User: Which surface of the target does this nanobody cover? The target is ferrous iron transport protein A from Verrucomicrobia bacterium ADurb.Bin122, possibly one domain of it.

Target sequence: MTTPTSAPSVLAGQPVGTRVRITAIDLPPDILQRLLEMGLAIGAECIVVRYAPLGDPLQIRVRGSNLAIRRSEAACIHVAAAS

Starting nanobody: QVQLQESGGGLVMTGGSLRLSCAVSGRTSSVKTMAWFRQAPGKEREFVSGMGLVFGSTYSADSVKDRFTISRDKTKNTVYLQMNSLKPEDTAVYYCAALTVPFLSPTYRESDFDYWGQGTQVTVSS

Computed backbone of the complex, before any changes:
């Protein structure tokens, strides 16, 4: 099922518990390399686990591991709903 | 749980050096990010230096990056802050902080960390 949603298509602001698939990453090479080393590549699925009390950073789960990212970095990661 | 205990603070002359230690206990293998913060009287707690424990990446505030070095002794579950060329403006309570997930940003804020030590006083006299 590949029906697009009308919601913003970036990782930042996705509700807790939402499962998404990475469709593009628009971040500087040094940050992109770190994301790829953690398994956050185009085509990867991740789940939003929590937001810190001030809404930044957020924690996501990728391949069974949690990691924290800055909300501004998550705003540069494009996503679609995972089936 | 994770517990943090700082040590190594004290009185030092301008131009001197100190090495702070942060001993980690409890669920030590769960700690993935560590940082030092400091708070001078009447000021907000500010980031000093931090380390991602998965890849060993380090980051330091511009005001200290040429003088302070963060390092780790994995066998002792201890993170250090080597402070060289100390100045009176470095006078503060220094806090160790920890997070149990990797953090990908090169900048750390107080609100990013879940676990904190009690702090150790560093006083730099002229």

Reply: It covers a strand running from Asn66 to Ile69, with Gln59 on a strand beside it. Around this lie helix residues Ile31, Arg34, Leu35, Glu37, Met38 and Glu73, and loop residues Asp56, Pro57 and Arg70. The patch is greasy in the middle and charged at its rim. The nanobody reaches it with CDR2 and, above all, CDR3. Its Val101, Phe103 and Leu104 lie against the strand, Arg109 pairs with the target's Asp56, and Asp112 pairs with Arg70. All of this, structures and outcomes alike, is the output of a prediction model, and no experiment has tested it.

User: Take this starting design as the parent. Leu99, early in CDR3, just grazes the target's Ala68. What does L99P do?

Reply: It is predicted to be damaging, by a plain margin, so the parent stays. Pro99 has no steady contact with the target, and nearby Val101 and Pro102 each lose a packing partner, Leu67 and Met38. Proline stiffens the backbone, which may disturb the loop here.

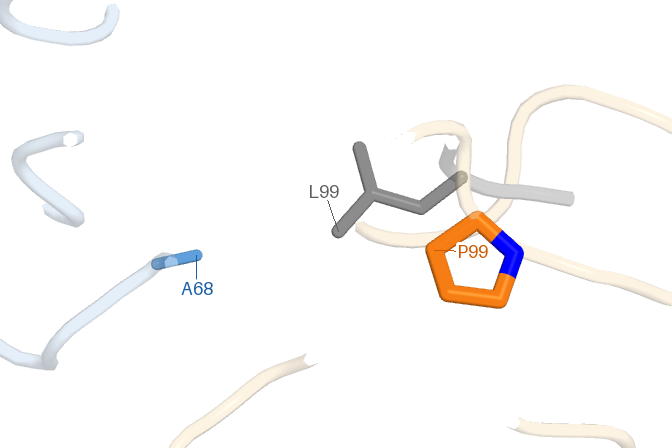
Close-up of L99P, with the old side chain in gray, the new one in orange and the target's Ala68 in blue. Dashes in these pictures mark polar contacts in a single prediction; some don't hold up in repeat predictions, and the text doesn't count them.

User: Now two CDR3 replacements together, P106D and E110P. Pro106 has only a glancing contact with the target's Glu73, and Glu110 has none.

Reply: The pair makes a better predicted binder, and this design becomes the parent. Neither Asp106 nor Pro110 shows a steady contact, so the contacts don't explain the gain, and it can't be assigned to one replacement or the other.

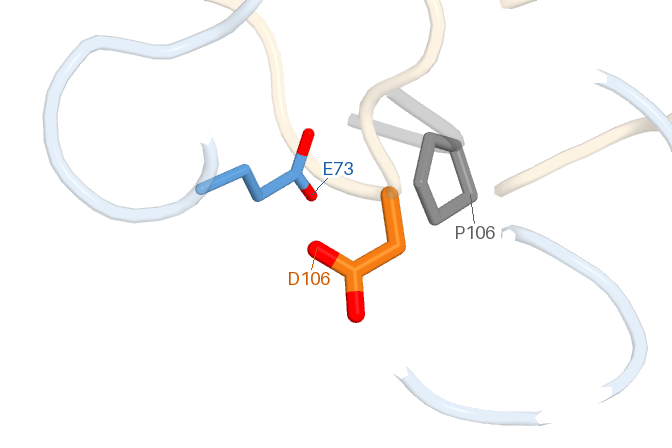
Close-up of P106D, with the target's Glu73.

User: Next, F55I in CDR2 with D112E in CDR3. In the parent, Phe55 packs against the target's Met38, while Asp112 touches Pro57 and forms a salt bridge with Arg70.

Reply: Together they are predicted to be highly damaging, and the parent is kept. Yet Glu112 still touches Pro57 and pairs with Arg70, and Ile55 now rests on Glu37 instead of Met38. The surviving contacts don't account for so large a drop, and the pair doesn't show which replacement is to blame.

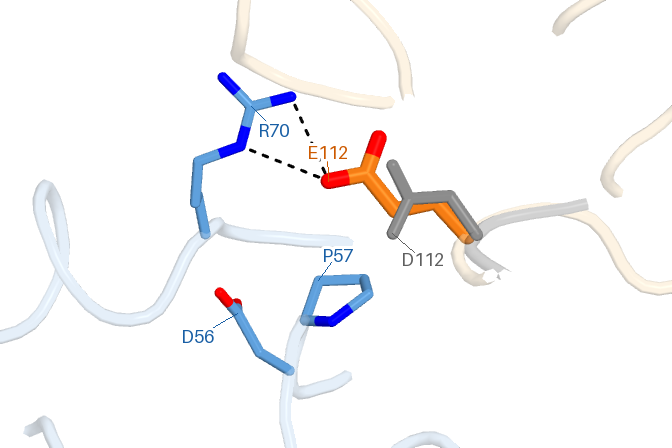
Close-up of D112E, with the target's Asp56, Pro57 and Arg70.

User: What about D112I alone, which puts a greasy side chain where Asp112 meets Arg70 and Pro57?

Reply: This is a far poorer predicted binder, and the parent doesn't change. The model finds no reliable placement for the variant, so there are no new contacts to read. Isoleucine has no charge to offer Arg70, which is a likely part of the problem.

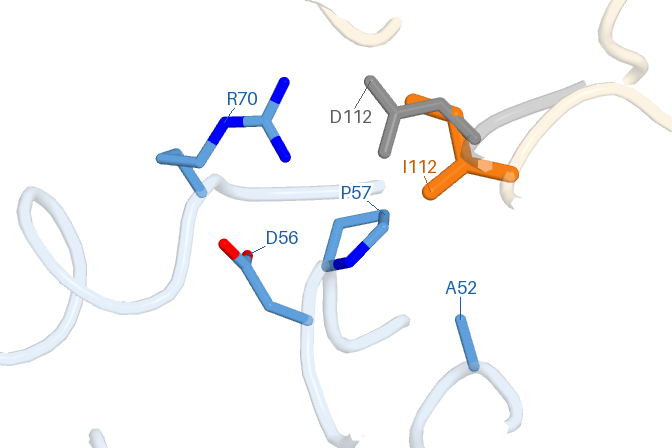
Close-up of D112I, laid onto the parent's pose, with the target's Ala52, Asp56, Pro57 and Arg70.

User: And D112S, a small polar residue at the same place?

Reply: It is predicted to be damaging, though less severely than isoleucine, and the parent holds. Ser112 keeps the touch on Pro57 but loses the salt bridge with Arg70. Thr107's backbone hydrogen bond to Arg70 goes too, while Leu104 gains contacts with Ile31 and Ile69. The missing negative charge probably outweighs those gains.

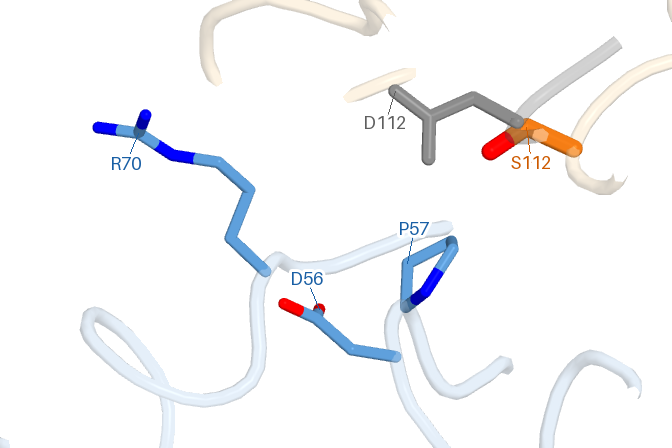
Close-up of D112S, with the target's Asp56, Pro57 and Arg70.

User: Phe103, in the middle of CDR3, packs against the target's Pro57, Ala68, Ile69 and Arg70. How does F103Y fare?

Reply: It is predicted to be highly damaging, so the parent remains. No dependable pose emerges for Tyr103. Tyrosine keeps the aromatic ring and adds a hydroxyl, so that extra polar group may be unwelcome against this largely greasy surface.

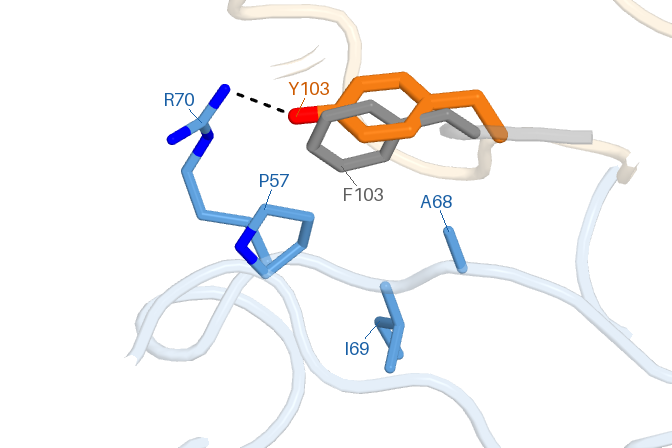
Close-up of F103Y, with the target's Pro57, Ala68, Ile69 and Arg70.

User: Suppose F103Y comes with L104I. The parent's Leu104 packs on the target's Arg34 and Leu35.

Reply: The double replacement is also a far poorer predicted binder, and the parent is retained. Again the model can't place the loop with confidence. Since F103Y alone has a similarly large cost, this design says little about isoleucine at 104.

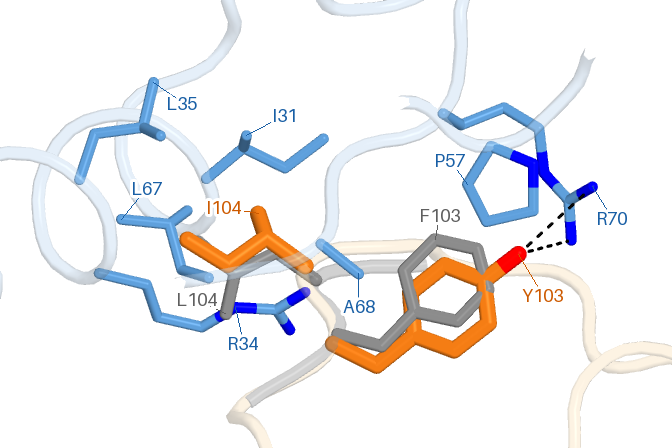
Close-up of F103Y and L104I, with the target's Ile31, Arg34, Leu35, Pro57, Leu67, Ala68 and Arg70.

User: Back to Asp112 and its salt bridge with Arg70. What does D112H do?

Reply: It is predicted to be damaging by a wide margin, and the parent stands. His112 gets no trustworthy pose. Histidine is neutral or positive, so it can't replace the negative partner that Arg70 has in the parent.

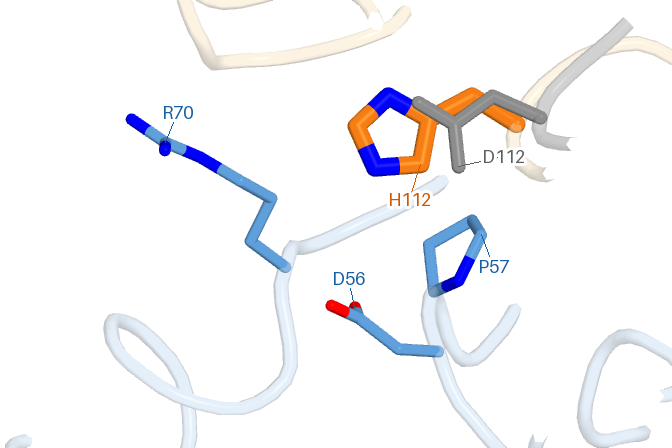
Close-up of D112H, with the target's Asp56, Pro57 and Arg70.

User: Now V101E with F103K. Val101 packs on the target's Gln59, Asn66, Leu67 and Ala68, and Phe103 on Pro57, Ala68, Ile69 and Arg70.

Reply: This design is a far poorer predicted binder, and the parent is unchanged. Neither new residue is placed reliably. Two charged side chains replace two greasy ones, and Lys103 would also bring positive charge towards Arg70. Either could be enough to do the harm, but the pair can't separate them.

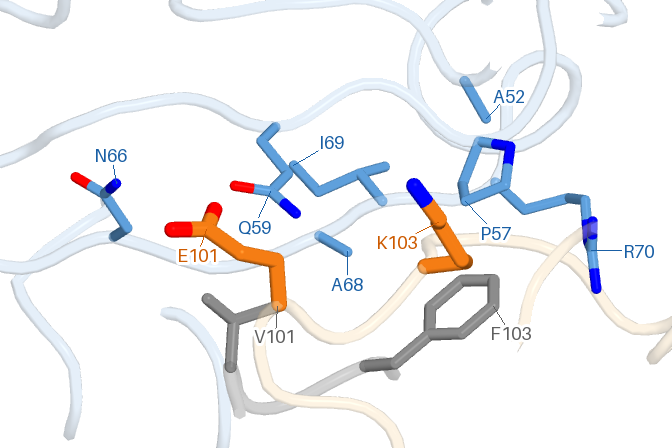
Close-up of V101E and F103K, laid onto the parent's pose, with the target's Ala52, Pro57, Gln59, Asn66, Ala68, Ile69 and Arg70.

User: L104G removes the whole side chain that packs on Arg34 and Leu35. What follows?

Reply: Very little: the replacement is predicted to be tolerated, with binding about level, and the parent is carried on. Gly104 makes backbone hydrogen bonds to Arg34 and to the backbone of Ala68. Those may help offset the lost packing, since they need no side chain.

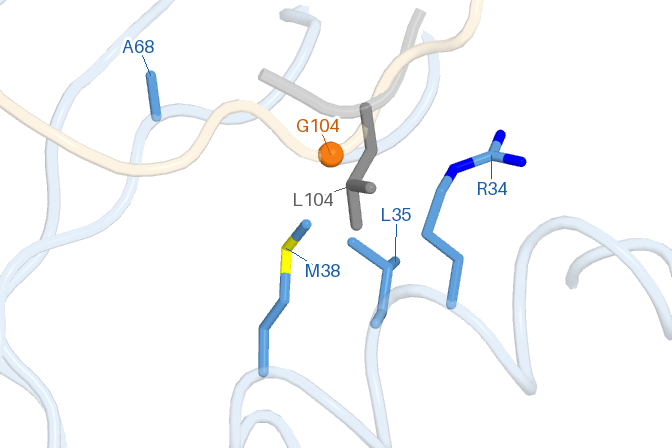
Close-up of L104G, with the target's Arg34, Leu35, Met38 and Ala68.

User: Ser111, near the end of CDR3, packs on the target's Leu54. What about S111R?

Reply: It is predicted to be damaging, by a plain margin, and the parent keeps its place. Arg111 still packs on Leu54, and Leu104 even gains a backbone hydrogen bond to Arg34 and packing on Ile69. The contacts leave the loss unexplained, though a long, positively charged side chain may simply suit this spot poorly.

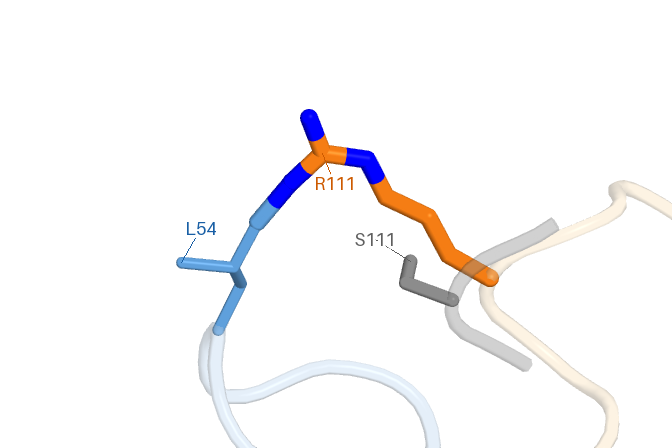
Close-up of S111R, with the target's Leu54.

User: And F103N, which swaps the ring against Pro57, Ala68, Ile69 and Arg70 for a small polar group?

Reply: The predicted damage is large, and the parent carries forward. Asn103 has no pose the model trusts. Asparagine is smaller and more polar than phenylalanine, so it probably can't fill the same greasy contact.

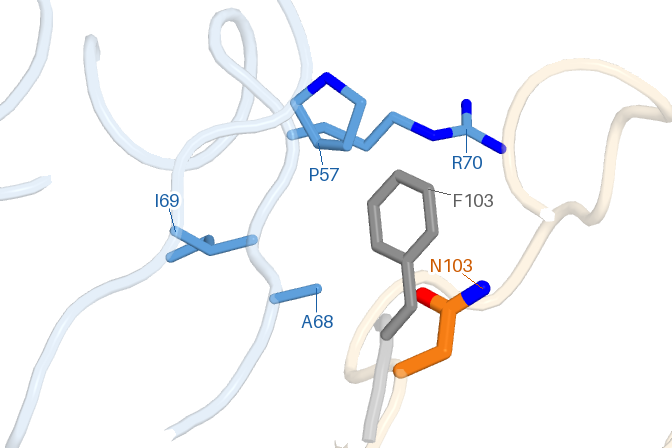
Close-up of F103N, with the target's Pro57, Ala68, Ile69 and Arg70.

User: What if Ser111, the residue on Leu54, loses its side chain in S111G?

Reply: The design is predicted to bind about as well as the parent, which is kept. Gly111 makes no steady contact with the target, so the touch on Leu54 seems to be worth little.

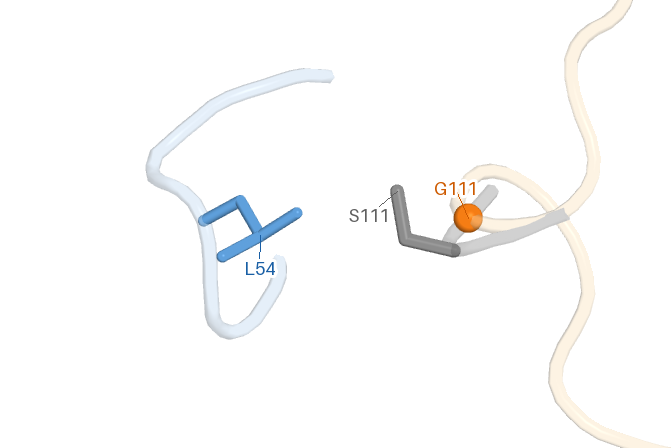
Close-up of S111G, with the target's Leu54.

User: In CDR2, F55L replaces the ring that packs on Met38. Does that matter?

Reply: Hardly; it is predicted to be neutral, and the parent stays on. Leu55 only brushes Glu37. Leucine is still greasy, which may be enough at this position.

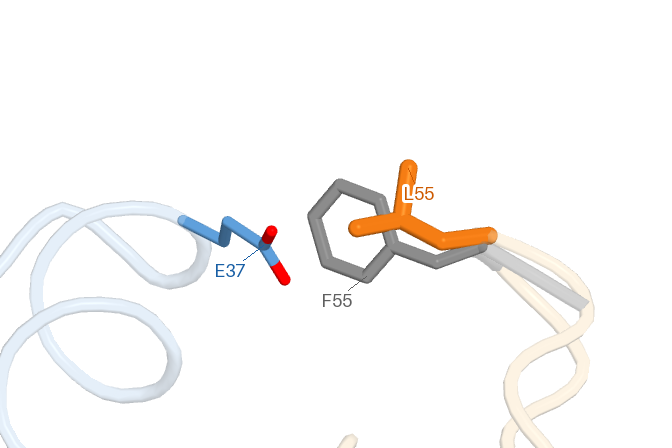
Close-up of F55L, with the old binder laid onto the new pose and the target's Glu37.

User: S111N is a slightly larger polar choice beside Leu54. Where does it land?

Reply: Level with the parent, which therefore remains: the replacement is predicted to be tolerated. Asn111 has only a faint contact with Leu54, while Leu104 gains a backbone hydrogen bond to Arg34. A modest, uncharged side chain seems acceptable here.

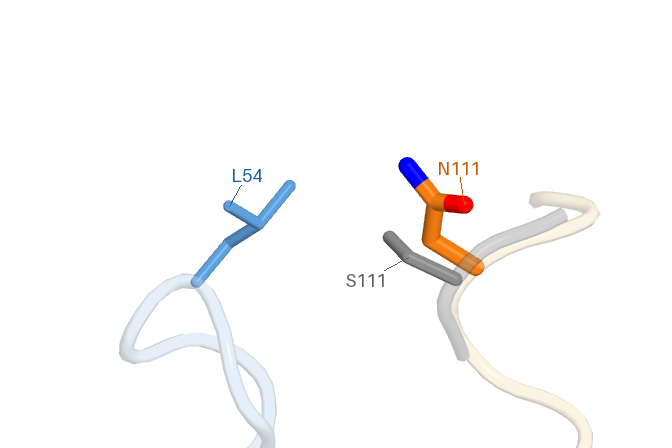
Close-up of S111N, with the target's Leu54.

User: Gly52 in CDR2 has no steady contact with the target. What does G52S change?

Reply: It is predicted to be advantageous, and the design with Ser52 is the new parent. Ser52 doesn't touch the target steadily either. Leu104 gains packing on Ile31 and Ile69 and a backbone hydrogen bond to Arg34, while Val101 loses Leu67. The benefit may be indirect, but the contacts don't show how.

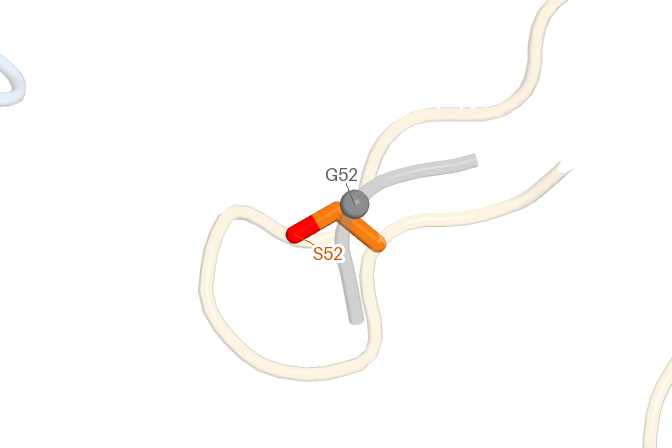
Close-up of G52S, where no target residue is close enough to be drawn.

User: In this parent Val101 packs on Gln59, Asn66 and Ala68. How does V101H do?

Reply: It is a far poorer predicted binder, and the parent with Ser52 stays. His101 isn't placed with any confidence. Histidine is bulkier and more polar than valine, a likely poor match for a spot that holds a compact greasy side chain.

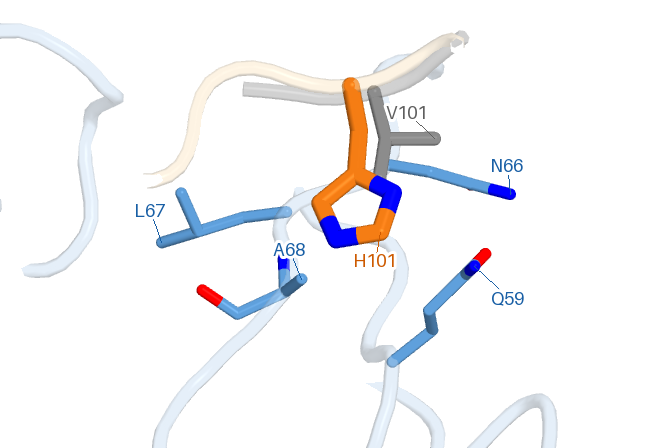
Close-up of V101H, laid onto the parent's pose, with the target's Gln59, Asn66, Leu67 and Ala68.

User: Return to Leu99, which still only skims Ala68. What does L99A do?

Reply: It is predicted to be advantageous, and this design takes over as the parent. Ala99 has no steady contact. Leu104 gains Leu67 but gives up Arg34, Phe103 leaves Pro57, and Arg109 no longer packs on Arg70. That balance doesn't explain the gain; perhaps a smaller side chain simply sits more easily here.

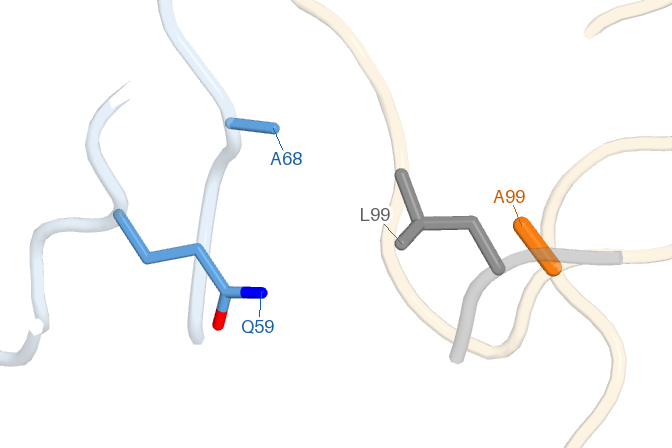
Close-up of L99A, with the target's Gln59 and Ala68.

User: Finally for CDR3, F103I with S105E. Phe103 now packs on Ala68 and Arg70, and Ser105 hydrogen-bonds to Glu73.

Reply: The pair is predicted to be highly damaging, so the parent with Ala99 is kept. Neither Ile103 nor Glu105 gets a reliable pose. Glu105 would set a negative charge near the negative Glu73, and Ile103 lacks the aromatic ring, but their shares in the loss can't be told apart.

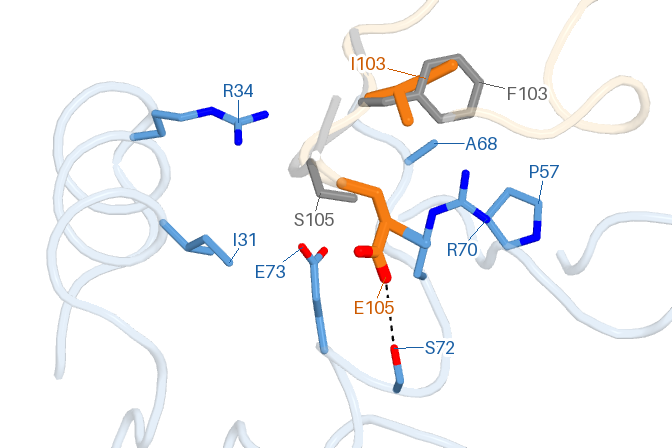
Close-up of F103I and S105E, with the target's Ile31, Arg34, Pro57, Ala68, Arg70, Ser72 and Glu73.

User: So which design stands as the best, and what does it hold on to?

Reply: The parent with Ala99 is the best. It differs from the start by G52S, L99A, P106D and E110P, and it is a far better predicted binder. In its modelled complex, Asp106 forms a salt bridge with Arg34, a contact that wasn't steady when P106D came in.

Best design: QVQLQESGGGLVMTGGSLRLSCAVSGRTSSVKTMAWFRQAPGKEREFVSGMSLVFGSTYSADSVKDRFTISRDKTKNTVYLQMNSLKPEDTAVYYCAAATVPFLSDTYRPSDFDYWGQGTQVTVSS

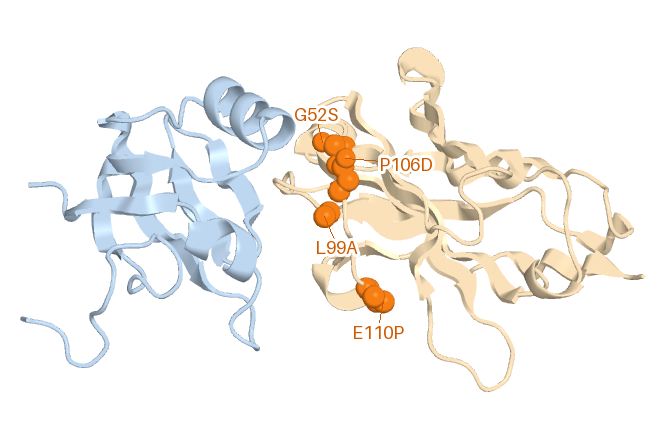
The whole complex of the best design, with the target in pale blue, the binder in pale orange and the side chains that differ from the start as orange spheres.

User: What does this target want from a binder?

Reply: The predictions favor a greasy CDR3 centre with charges matched around it. Position 103 wants phenylalanine: tyrosine and asparagine each fail badly alone, and lysine and isoleucine fail in pairs. Position 101 wants a compact greasy residue such as valine; histidine is very costly there, and glutamate fails alongside F103K. Position 112 wants aspartate facing Arg70. Serine costs less than isoleucine or histidine, while glutamate is unresolved because it came with F55I.

Elsewhere there is more freedom. Leucine at 104 makes many contacts in the best design, yet glycine was tolerated in an earlier parent, so its backbone may matter as much as its side chain. Position 55 accepts phenylalanine or leucine, and 111 accepts serine, glycine or asparagine but not arginine. At 99, alanine is favored and proline is not. Serine at 52 helps without touching the target, and Asp106 with Pro110 helps as a pair.

Avoid polar or charged side chains against the strand around Ala68, and don't take away the negative charge that meets Arg70. It also seems prudent to keep Ser105 by Glu73 and Arg109 by Asp56, though the first was changed only alongside F103I and the second never.